The target was the flagellar assembly protein FliH: MNNKIIKSKKASYKGVLDLSIIDKVRVGESNLNKENDCRFRDEVIKEAIESAEIKKNEILEEAKINAQNIEKQAYEKGYSQGQKNGYEDGYKESYDEYTQKAKDEADFIKNQANLILLQANEKMTEYIKEKNKEIVRLAINMASSVLKKHFEDEESMSDLLKQIIQDYEGSSSFIVRCSSFYKDNIEKEFKLFKEETSLKSSVFVIADDSIDKGNAIIQKENGRIIVGIDCAMEKLKEELLGE

The starting design was a 65-residue minibinder with three helices: SSSSESILISLIKLFSDPDSKSNLEKVIEVLMIVINSGNLSPSEKIILKIFVRIIRKMIKEEKKS

Structure prediction before any mutation:
């Protein structure tokens, strides 16, 4: 409810005169003695009105001061709360934003680090595979070099051929194609070998200088056998390298 | 294949130990791995066994000198 309701409750006070004041005025209008009574009654009424005005002014001034203090306190409280609420909301929003940005940056760095680790592991796996292949190639090359040195001896081929031919039964003749470097020794050694072991097969040697030292081709009735360093090294590459 | 992986592991161990064997003895070990584990024809196996024997003989002759 508003000031209109309060105003209507107070309007009747001015319509009611102070009956004690009116009664004193009526009584004071008699003869000479009445005039003295009238002046006394007029002085009492005047003092009562002045006292009421002073009291009224005191009440209104206190109400004005209280109203100004309430208004000031309400303004200051509203301003302080508005400033505090605005600061706290701004701080929280800024904190959440920078915290989220820092988390996003940390996650990006973590993802980049994980990608680098994955790529490093893949490169290491590939490096190890290539190193293993290089080690095998080195071993094959060393084997080839050592065997080539052995086969620089003109007498070296006959021992290889004797062992191979002994394990191949069922052929009546063998034709050996190899470097002319070995021919005389092979013919000599197989003549002796045939006598010593009662070998029934015949062995013939054909010089073929297109065949490198340490290699030979053994031809028999049902096929041929490729023997020597180069075929063995190719087989090692196949079994060890998958080539 | 698991056979190829076993061969690779054996080779890695053989060549990772620099003090255990000479280069010729390492070559023999490679040849023996293929002889025992490889898919070889009878003639291929014979040839490689002969080569192992040749290399062992050469090691013996080096040690005599």
């Amino acid at each position: 409810m508003n000031n209109k309701i309060i105003k209507s409750k107070k309007a009747s006070y001015k319509g009611v005169l102070d009956l004690s004041i009116i009664d004193k005025v009526r009584v004071g209008e008699s003869n000479l003695n009445k005039e003295n009574d009238c002046r006394f009654r007029d002085e009492v009424i005047k003092e009562a009105i002045e006292s009421a005005e002073i009291k009224k002014n005191e009440i209104l001034e206190e109400a004005k001061i209280n109203a100004q203090n309430i208004e000031k306190q309400a303004y200051e409280k509203g301003y302080s709360q508005g400033q505090k609420n605005g600061y706290e909301d701004g701080y929280k929003e800024s904190y959440d934003e920078y915290t989220q940005k820092a988390k996003d940056e940390a996650d990006f760095i973590k993802n980049q680090a994980n990608l680098i680790l994955l790529q490093a592991n893949e490169k290491m796996t590939e490096y190890i595979k290539e190193k293993n292949k290089e080690i095998v190639r080195l071993a094959i090359n060393m084997a080839s070099s050592v065997l080539k040195k052995h086969f620089e001896d003109e007498e070296s081929m006959s021992d290889l051929l004797k062992q191979i031919i002994q394990d191949y039964e069922g052929s009546s003749s063998f034709i050996v194609r190899c470097s002319s470097f070995y021919k005389d020794n092979i013919e000599k050694e197989f003549k002796l070998f045939k006598e010593e072991t009662s070998l029934k097969s015949s062995v013939f040697v054909i010089a073929d200088d297109s065949i490198d030292k340490g290699n030979a081709i053994i031809q028999k009735e049902n096929g041929r056998i490729i023997v020597g360093i180069d075929c063995a090294m190719e087989k090692l590459k196949e079994e060890l390298l998958g080539e | 294949s698991s056979s190829s992986e076993s061969i690779l592991i054996s080779l890695i161990k053989l060549f990772s130990d620099p003090d255990s064997k000479s280069n010729l003895e390492k070559v023999i070990e490679v040849l023996m791995i293929v002889i025992n584990s490889g898919n070889l024809s009878p003639s291929e196996k014979i040839i490689l066994k002969i080569f192992v024997r040749i290399i062992r003989k050469m090691i013996k002759e080096e040690k005599k000198s």

The site on FliH was mostly helical, with a short strand at I225 to V227. It offered hydrophobic residues such as M142, V146, L147, F151, L160, L236 and L240, alongside charged ones including R41, D167, K235 and E239. All structures below, and all gains, losses and neutral effects, were computed rather than measured. Each variant was built on, and compared with, the best design so far, called the baseline.

## Variant 1

Together, I12Y, L40R, I50S and F51D were predicted to bind worse. They put more polar side chains at hydrophobic positions in the binder's helix 1, a loop and helix 3. Lost hydrophobic surface was a plausible cause, but neither this variant nor the start had a reliable placement on FliH.

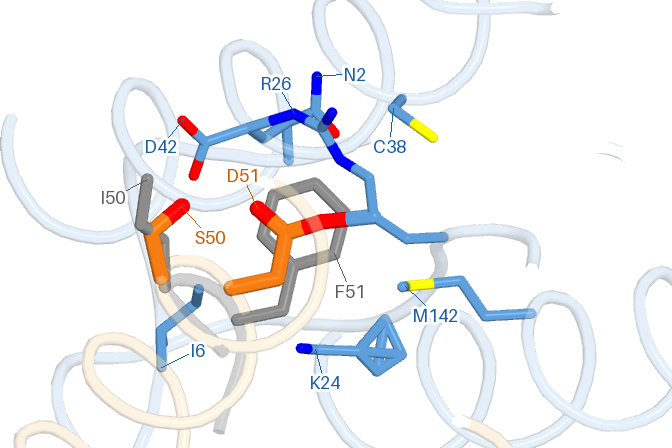
F51D and I50S near target C38, D42 and M142, with old side chains gray (overlaid on the new pose), new ones orange and target residues blue. In every panel, a dashed line is a polar contact in that particular model; the text counts only contacts that most of the models share.

## Variant 2

K57L was predicted to be deleterious. It exchanged a positive charge on helix 3 for a hydrophobic group, but the placement stayed uncertain, so contacts could not explain the result.

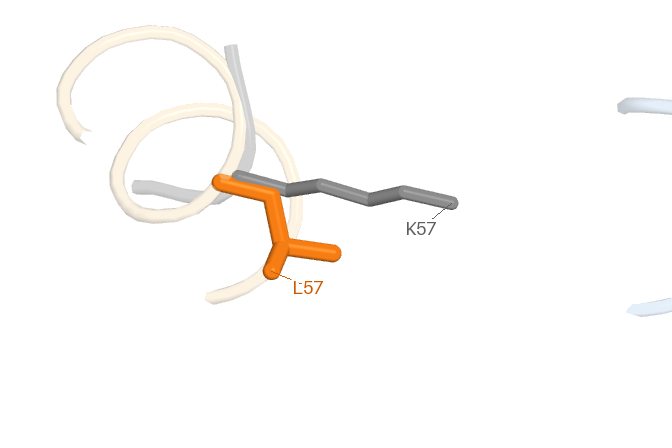
K57L, with no target residue close enough to draw.

## Variant 3

With N39A and S43L, the modelled interaction was about unchanged. The binder now had a defined position: its loop residue A39 grazed target K235 and E239, and L43 in helix 3 rested against target I225. These contacts brought no clear advantage, and the start remained the baseline.

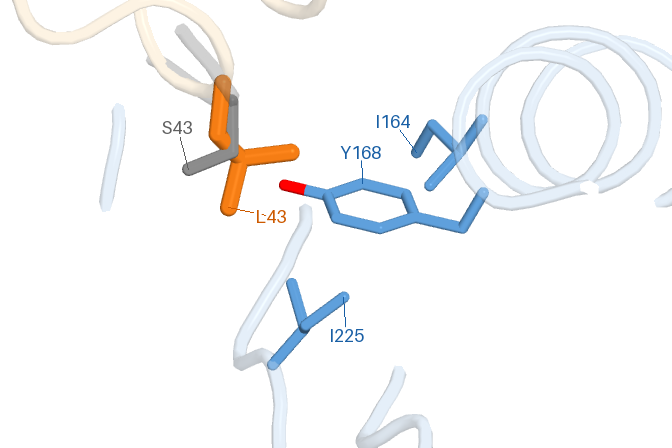
S43L near target I164, Y168 and I225.

## Variant 4

I54V was expected to give a weaker binder. Valine kept the branched shape of this helix 3 residue with one carbon fewer, but no dependable pose showed what that carbon did.

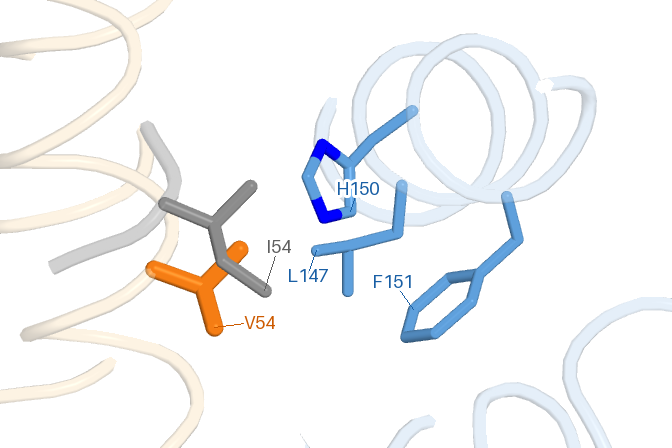
I54V near target L147, H150 and F151.

## Variant 5

The modelled interaction also got weaker with I54K. A flexible, positive side chain replaced a hydrophobic one, and the binding geometry again went unresolved.

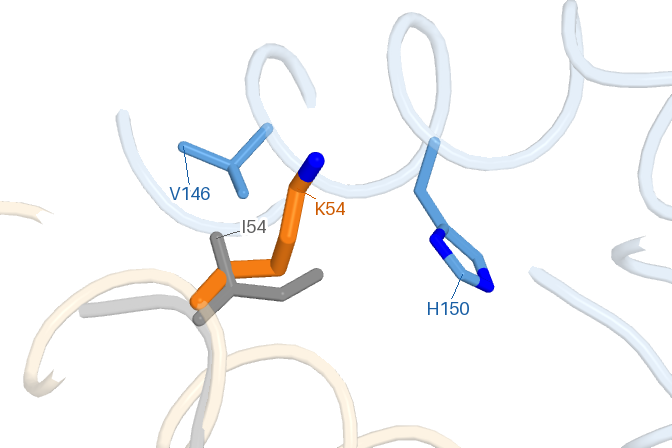
I54K near target V146 and H150.

## Variant 6

I54F was predicted to bind worse too, still without trustworthy contacts. Since smaller, charged and aromatic replacements all fell short, the position may have preferred isoleucine's size and aliphatic shape.

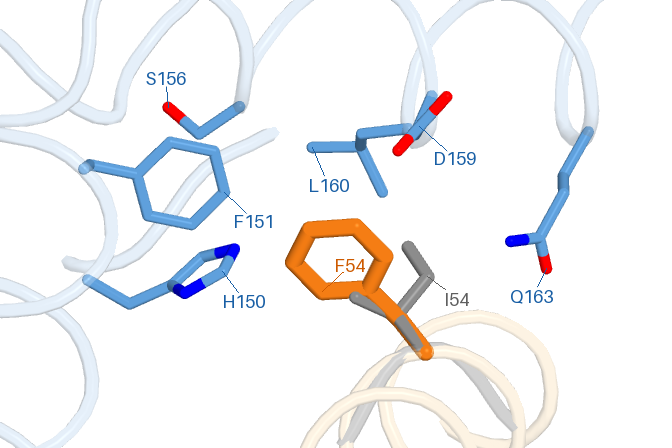
I54F near target H150, F151 and L160.

## Variant 7

N23D was predicted to be beneficial and became the baseline. Where the start had been hard to place, this binder settled with D23, in helix 2, forming a salt bridge to target R41 and lying against target M142. Aspartate is nearly the same shape as asparagine, so the added negative charge probably helped to locate the binder.

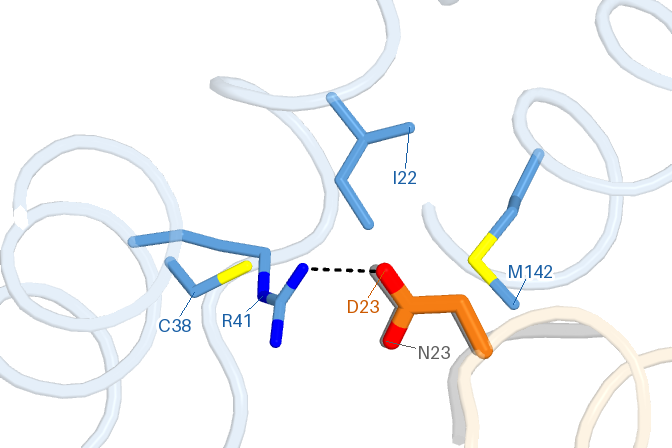
N23D near target R41 and M142.

## Variant 8

D23T made the modelled interaction weaker. Threonine could not form the salt bridge to target R41, and the pose became uncertain again. Both neutral residues at this position, asparagine and threonine, thus pointed to charge as the useful property.

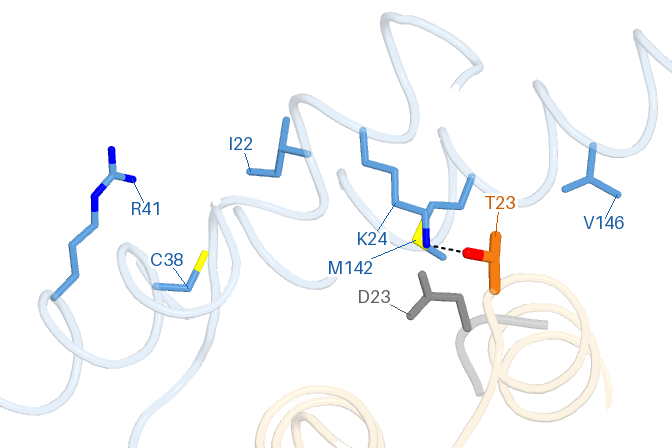
D23T near target R41, M142 and V146.

## Variant 9

F51H was predicted to bind far worse. Binder F51, in helix 3, had nestled among target L147, F151, L160, G228, I229 and A232; with histidine, no reliable pose remained. A smaller, polar ring likely suited this hydrophobic pocket poorly, because burying its nitrogens is costly without hydrogen-bond partners.

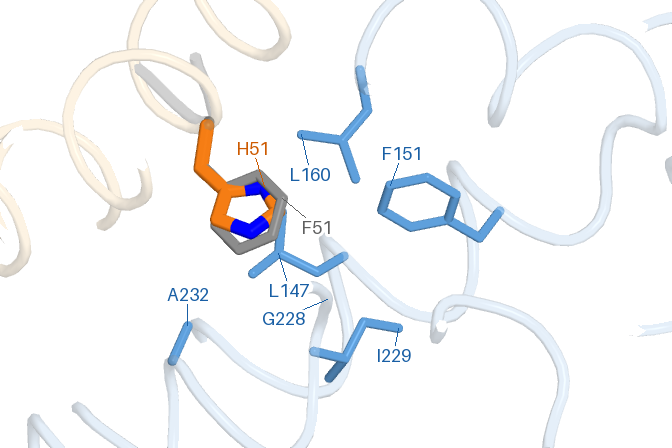
F51H near target L147, F151, I229 and A232.

## Variant 10

S43I was expected to give a stronger binder and was carried forward. Serine had only brushed target Y168 and I225, whereas isoleucine packed against both, although binder I50 and F51 lost contact with target I164 and L160, respectively. Better coverage of the patch plausibly explained the gain. Leucine had reached only target I225 in the neutral variant 3, but that design also carried N39A and lacked D23.

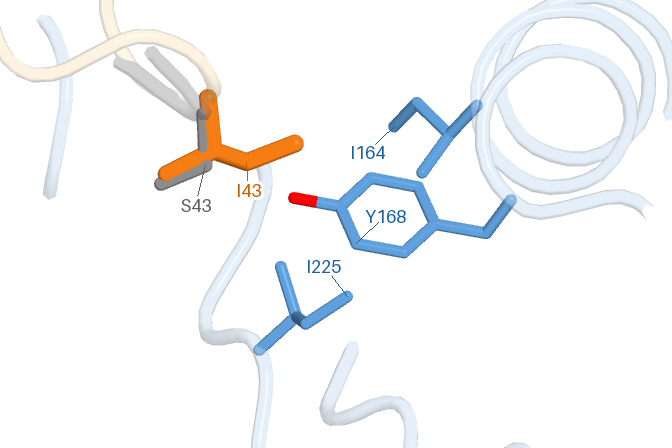
S43I near target Y168 and I225.

## Variant 11

L11A was predicted to be neutral and was not kept. Shortening this helix 1 side chain reduced its packing against target V136 and L240 to a light touch. Meanwhile, binder V30 gained contact with target L240, and binder L48 with target L236, which may have compensated.

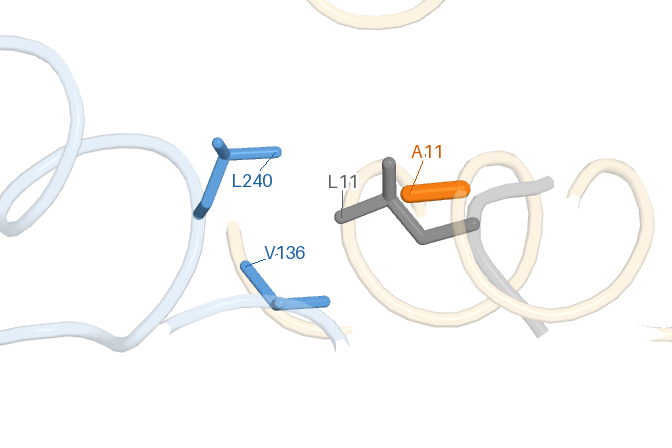
L11A near target V136 and L240.

## Variant 12

Combining L11V, F15L, L24F and L31Y made the modelled interaction much weaker. In helix 1, binder L11 had contacted target V136 and L240, and binder F15 had covered target I135, A139 and M142. In helix 2, binder L24 and L31 had met target V146 and L236, respectively. Shrinking one pair while enlarging the other left no convincing pose, perhaps by spoiling the fit, but no single mutation could be blamed.

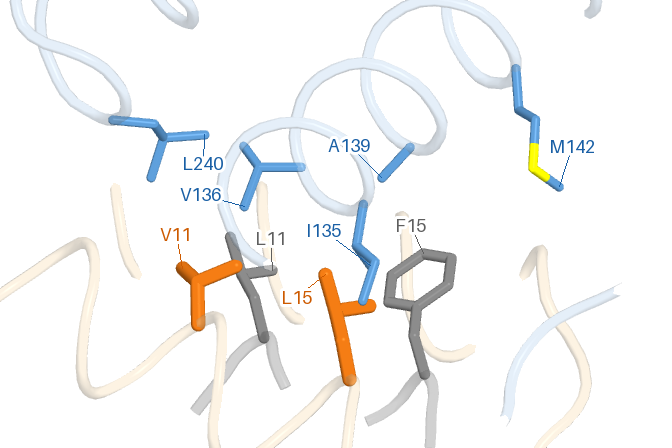
F15L and L11V near target I135, V136, M142 and L240.

## Variant 13

The variant with L24E and P42R was predicted to bind better, and both mutations joined the baseline. P42, early in helix 3, had lacked a steady partner, whereas arginine formed a salt bridge with target D167. Binder E24 kept little of leucine's contact with target V146, but binder V27 now packed there. The salt bridge was an appealing explanation, though neither mutation was tested alone.

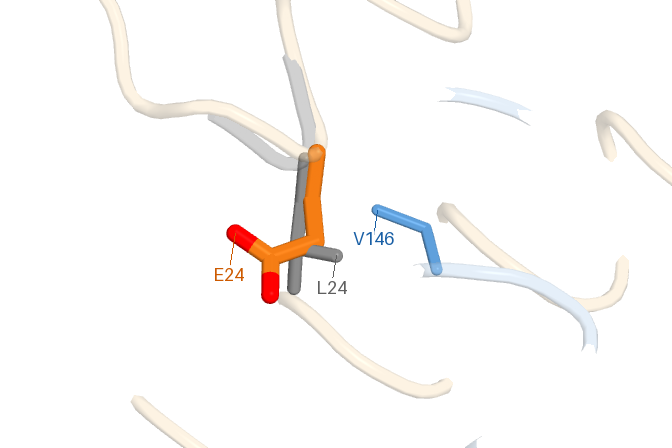
L24E near target V146.

## Variant 14

E44A was predicted to be strongly deleterious. Alanine, in helix 3, still touched target K235 but lost glutamate's salt bridge to it. Binder N39 also lost a backbone hydrogen bond to that lysine, and binder L40 no longer packed against it. The charge pair therefore seemed to help position the neighboring loop as well.

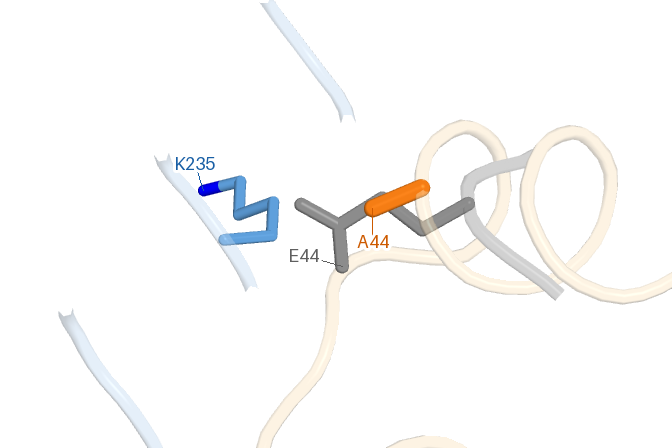
E44A near target K235.

## Variant 15

With S2V, S4D, I7L and I50F, the modelled interaction got stronger, and all four were retained. Unlike serine, binder V2 engaged target E239 and L240, and the backbones of binder S1 and V2 both hydrogen-bonded to E239. In helix 3, F50 kept isoleucine's contacts with target L160 and Q163 and added target D159. Binder D4 and L7 had no persistent partners, although I7 had skimmed target L240. The anchored N-terminus and larger ring were thus the likelier contributors, with their shares unresolved.

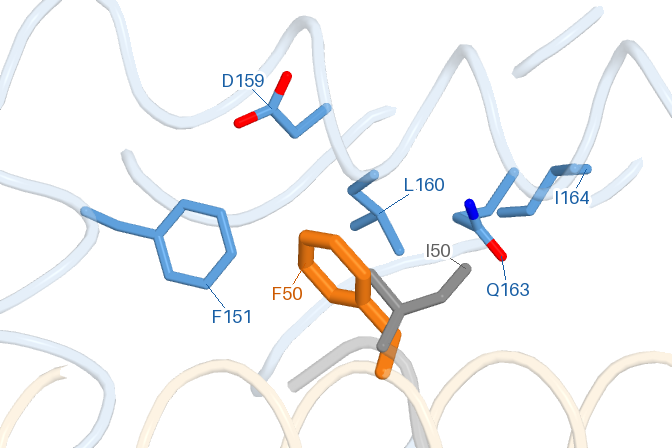
I50F near target D159, L160 and Q163.

## Variant 16

S16Y, K26N, V34Y and L48I together were expected to give a far weaker binder. Binder position 16 lost faint contacts with target I45, I49 and I135, as did position 26 with target D42. In helix 2, Y34 added target K235 to valine's partners, while I48 in helix 3 loosened its contact with target A232. The pose shifted and the N-terminal hydrogen bonds to target E239 disappeared. Crowding by the tyrosine beside E239 was one possible cause.

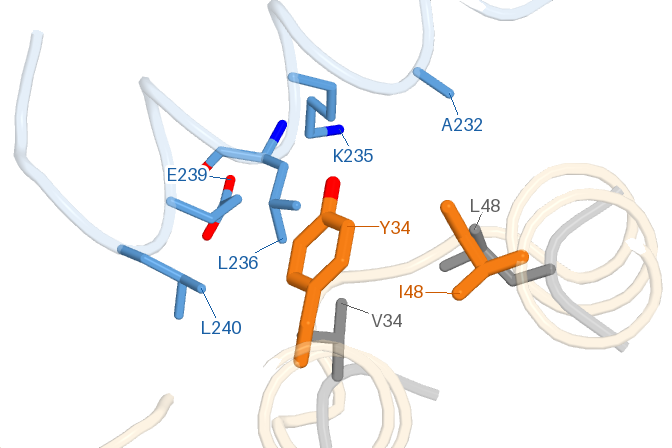
V34Y and L48I near target A232, K235, L236 and E239.

## Variant 17

V30W was predicted to bind much worse. Valine, in helix 2, had only just reached target A139, L236 and L240; tryptophan pressed against these and also target I140 and A143. However, binder S1 and V2 lost their hydrogen bonds to target E239. The bulky ring may have displaced the N-terminus, illustrating how extra local contact can cost more elsewhere.

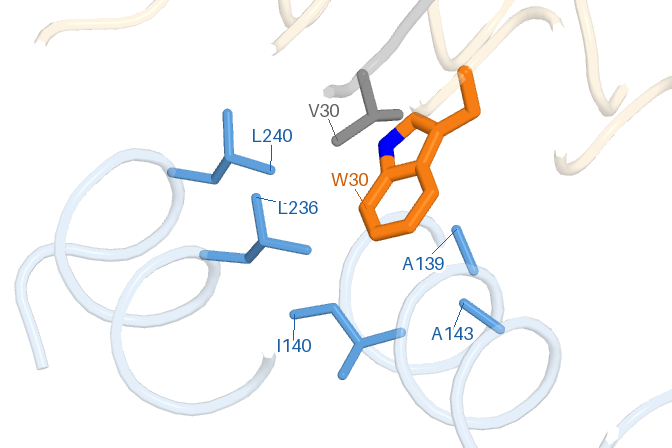
V30W near target A139, I140, A143, L236 and L240.

## The resulting design

Variant 15 was the best overall and was predicted to bind far better than the start, with a confidently modelled interface. It carried S2V, S4D, I7L, N23D, L24E, P42R, S43I and I50F.

Its sequence was: SVSDESLLISLIKLFSDPDSKSDEEKVIEVLMIVINSGNLSRIEKIILKFFVRIIRKMIKEEKKS

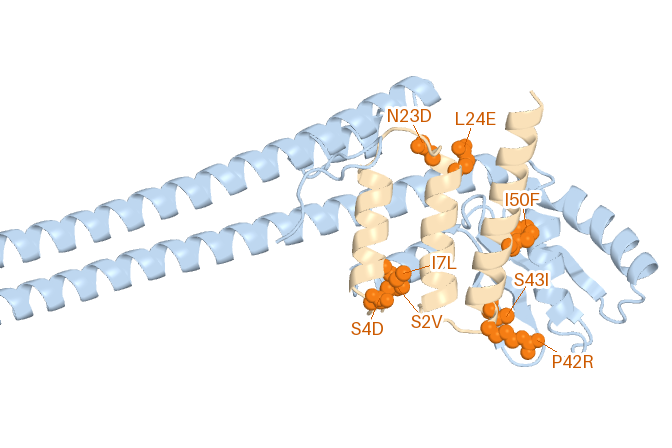
The final complex, with the target pale blue, the binder pale orange and side chains that differ from the start as orange spheres.

## What FliH wanted from a binder

The predictions favored a hydrophobic center, with binder F51 in the pocket around target L147, F151 and I229, I43 against target Y168 and I225, and isoleucine at position 54 beside target H150. Binder F15, V27, L31, V34 and F50 extended the packing, although their individual contributions were not isolated.

Around that center, they favored complementary charges: binder D23 for target R41, E44 for target K235 and, less certainly, R42 for target D167. An N-terminus able to hydrogen-bond with target E239 also appeared useful.

They argued against a polar residue at binder position 51, against neutralizing positions 23 or 44, and against bulky rings at position 30 and possibly 34.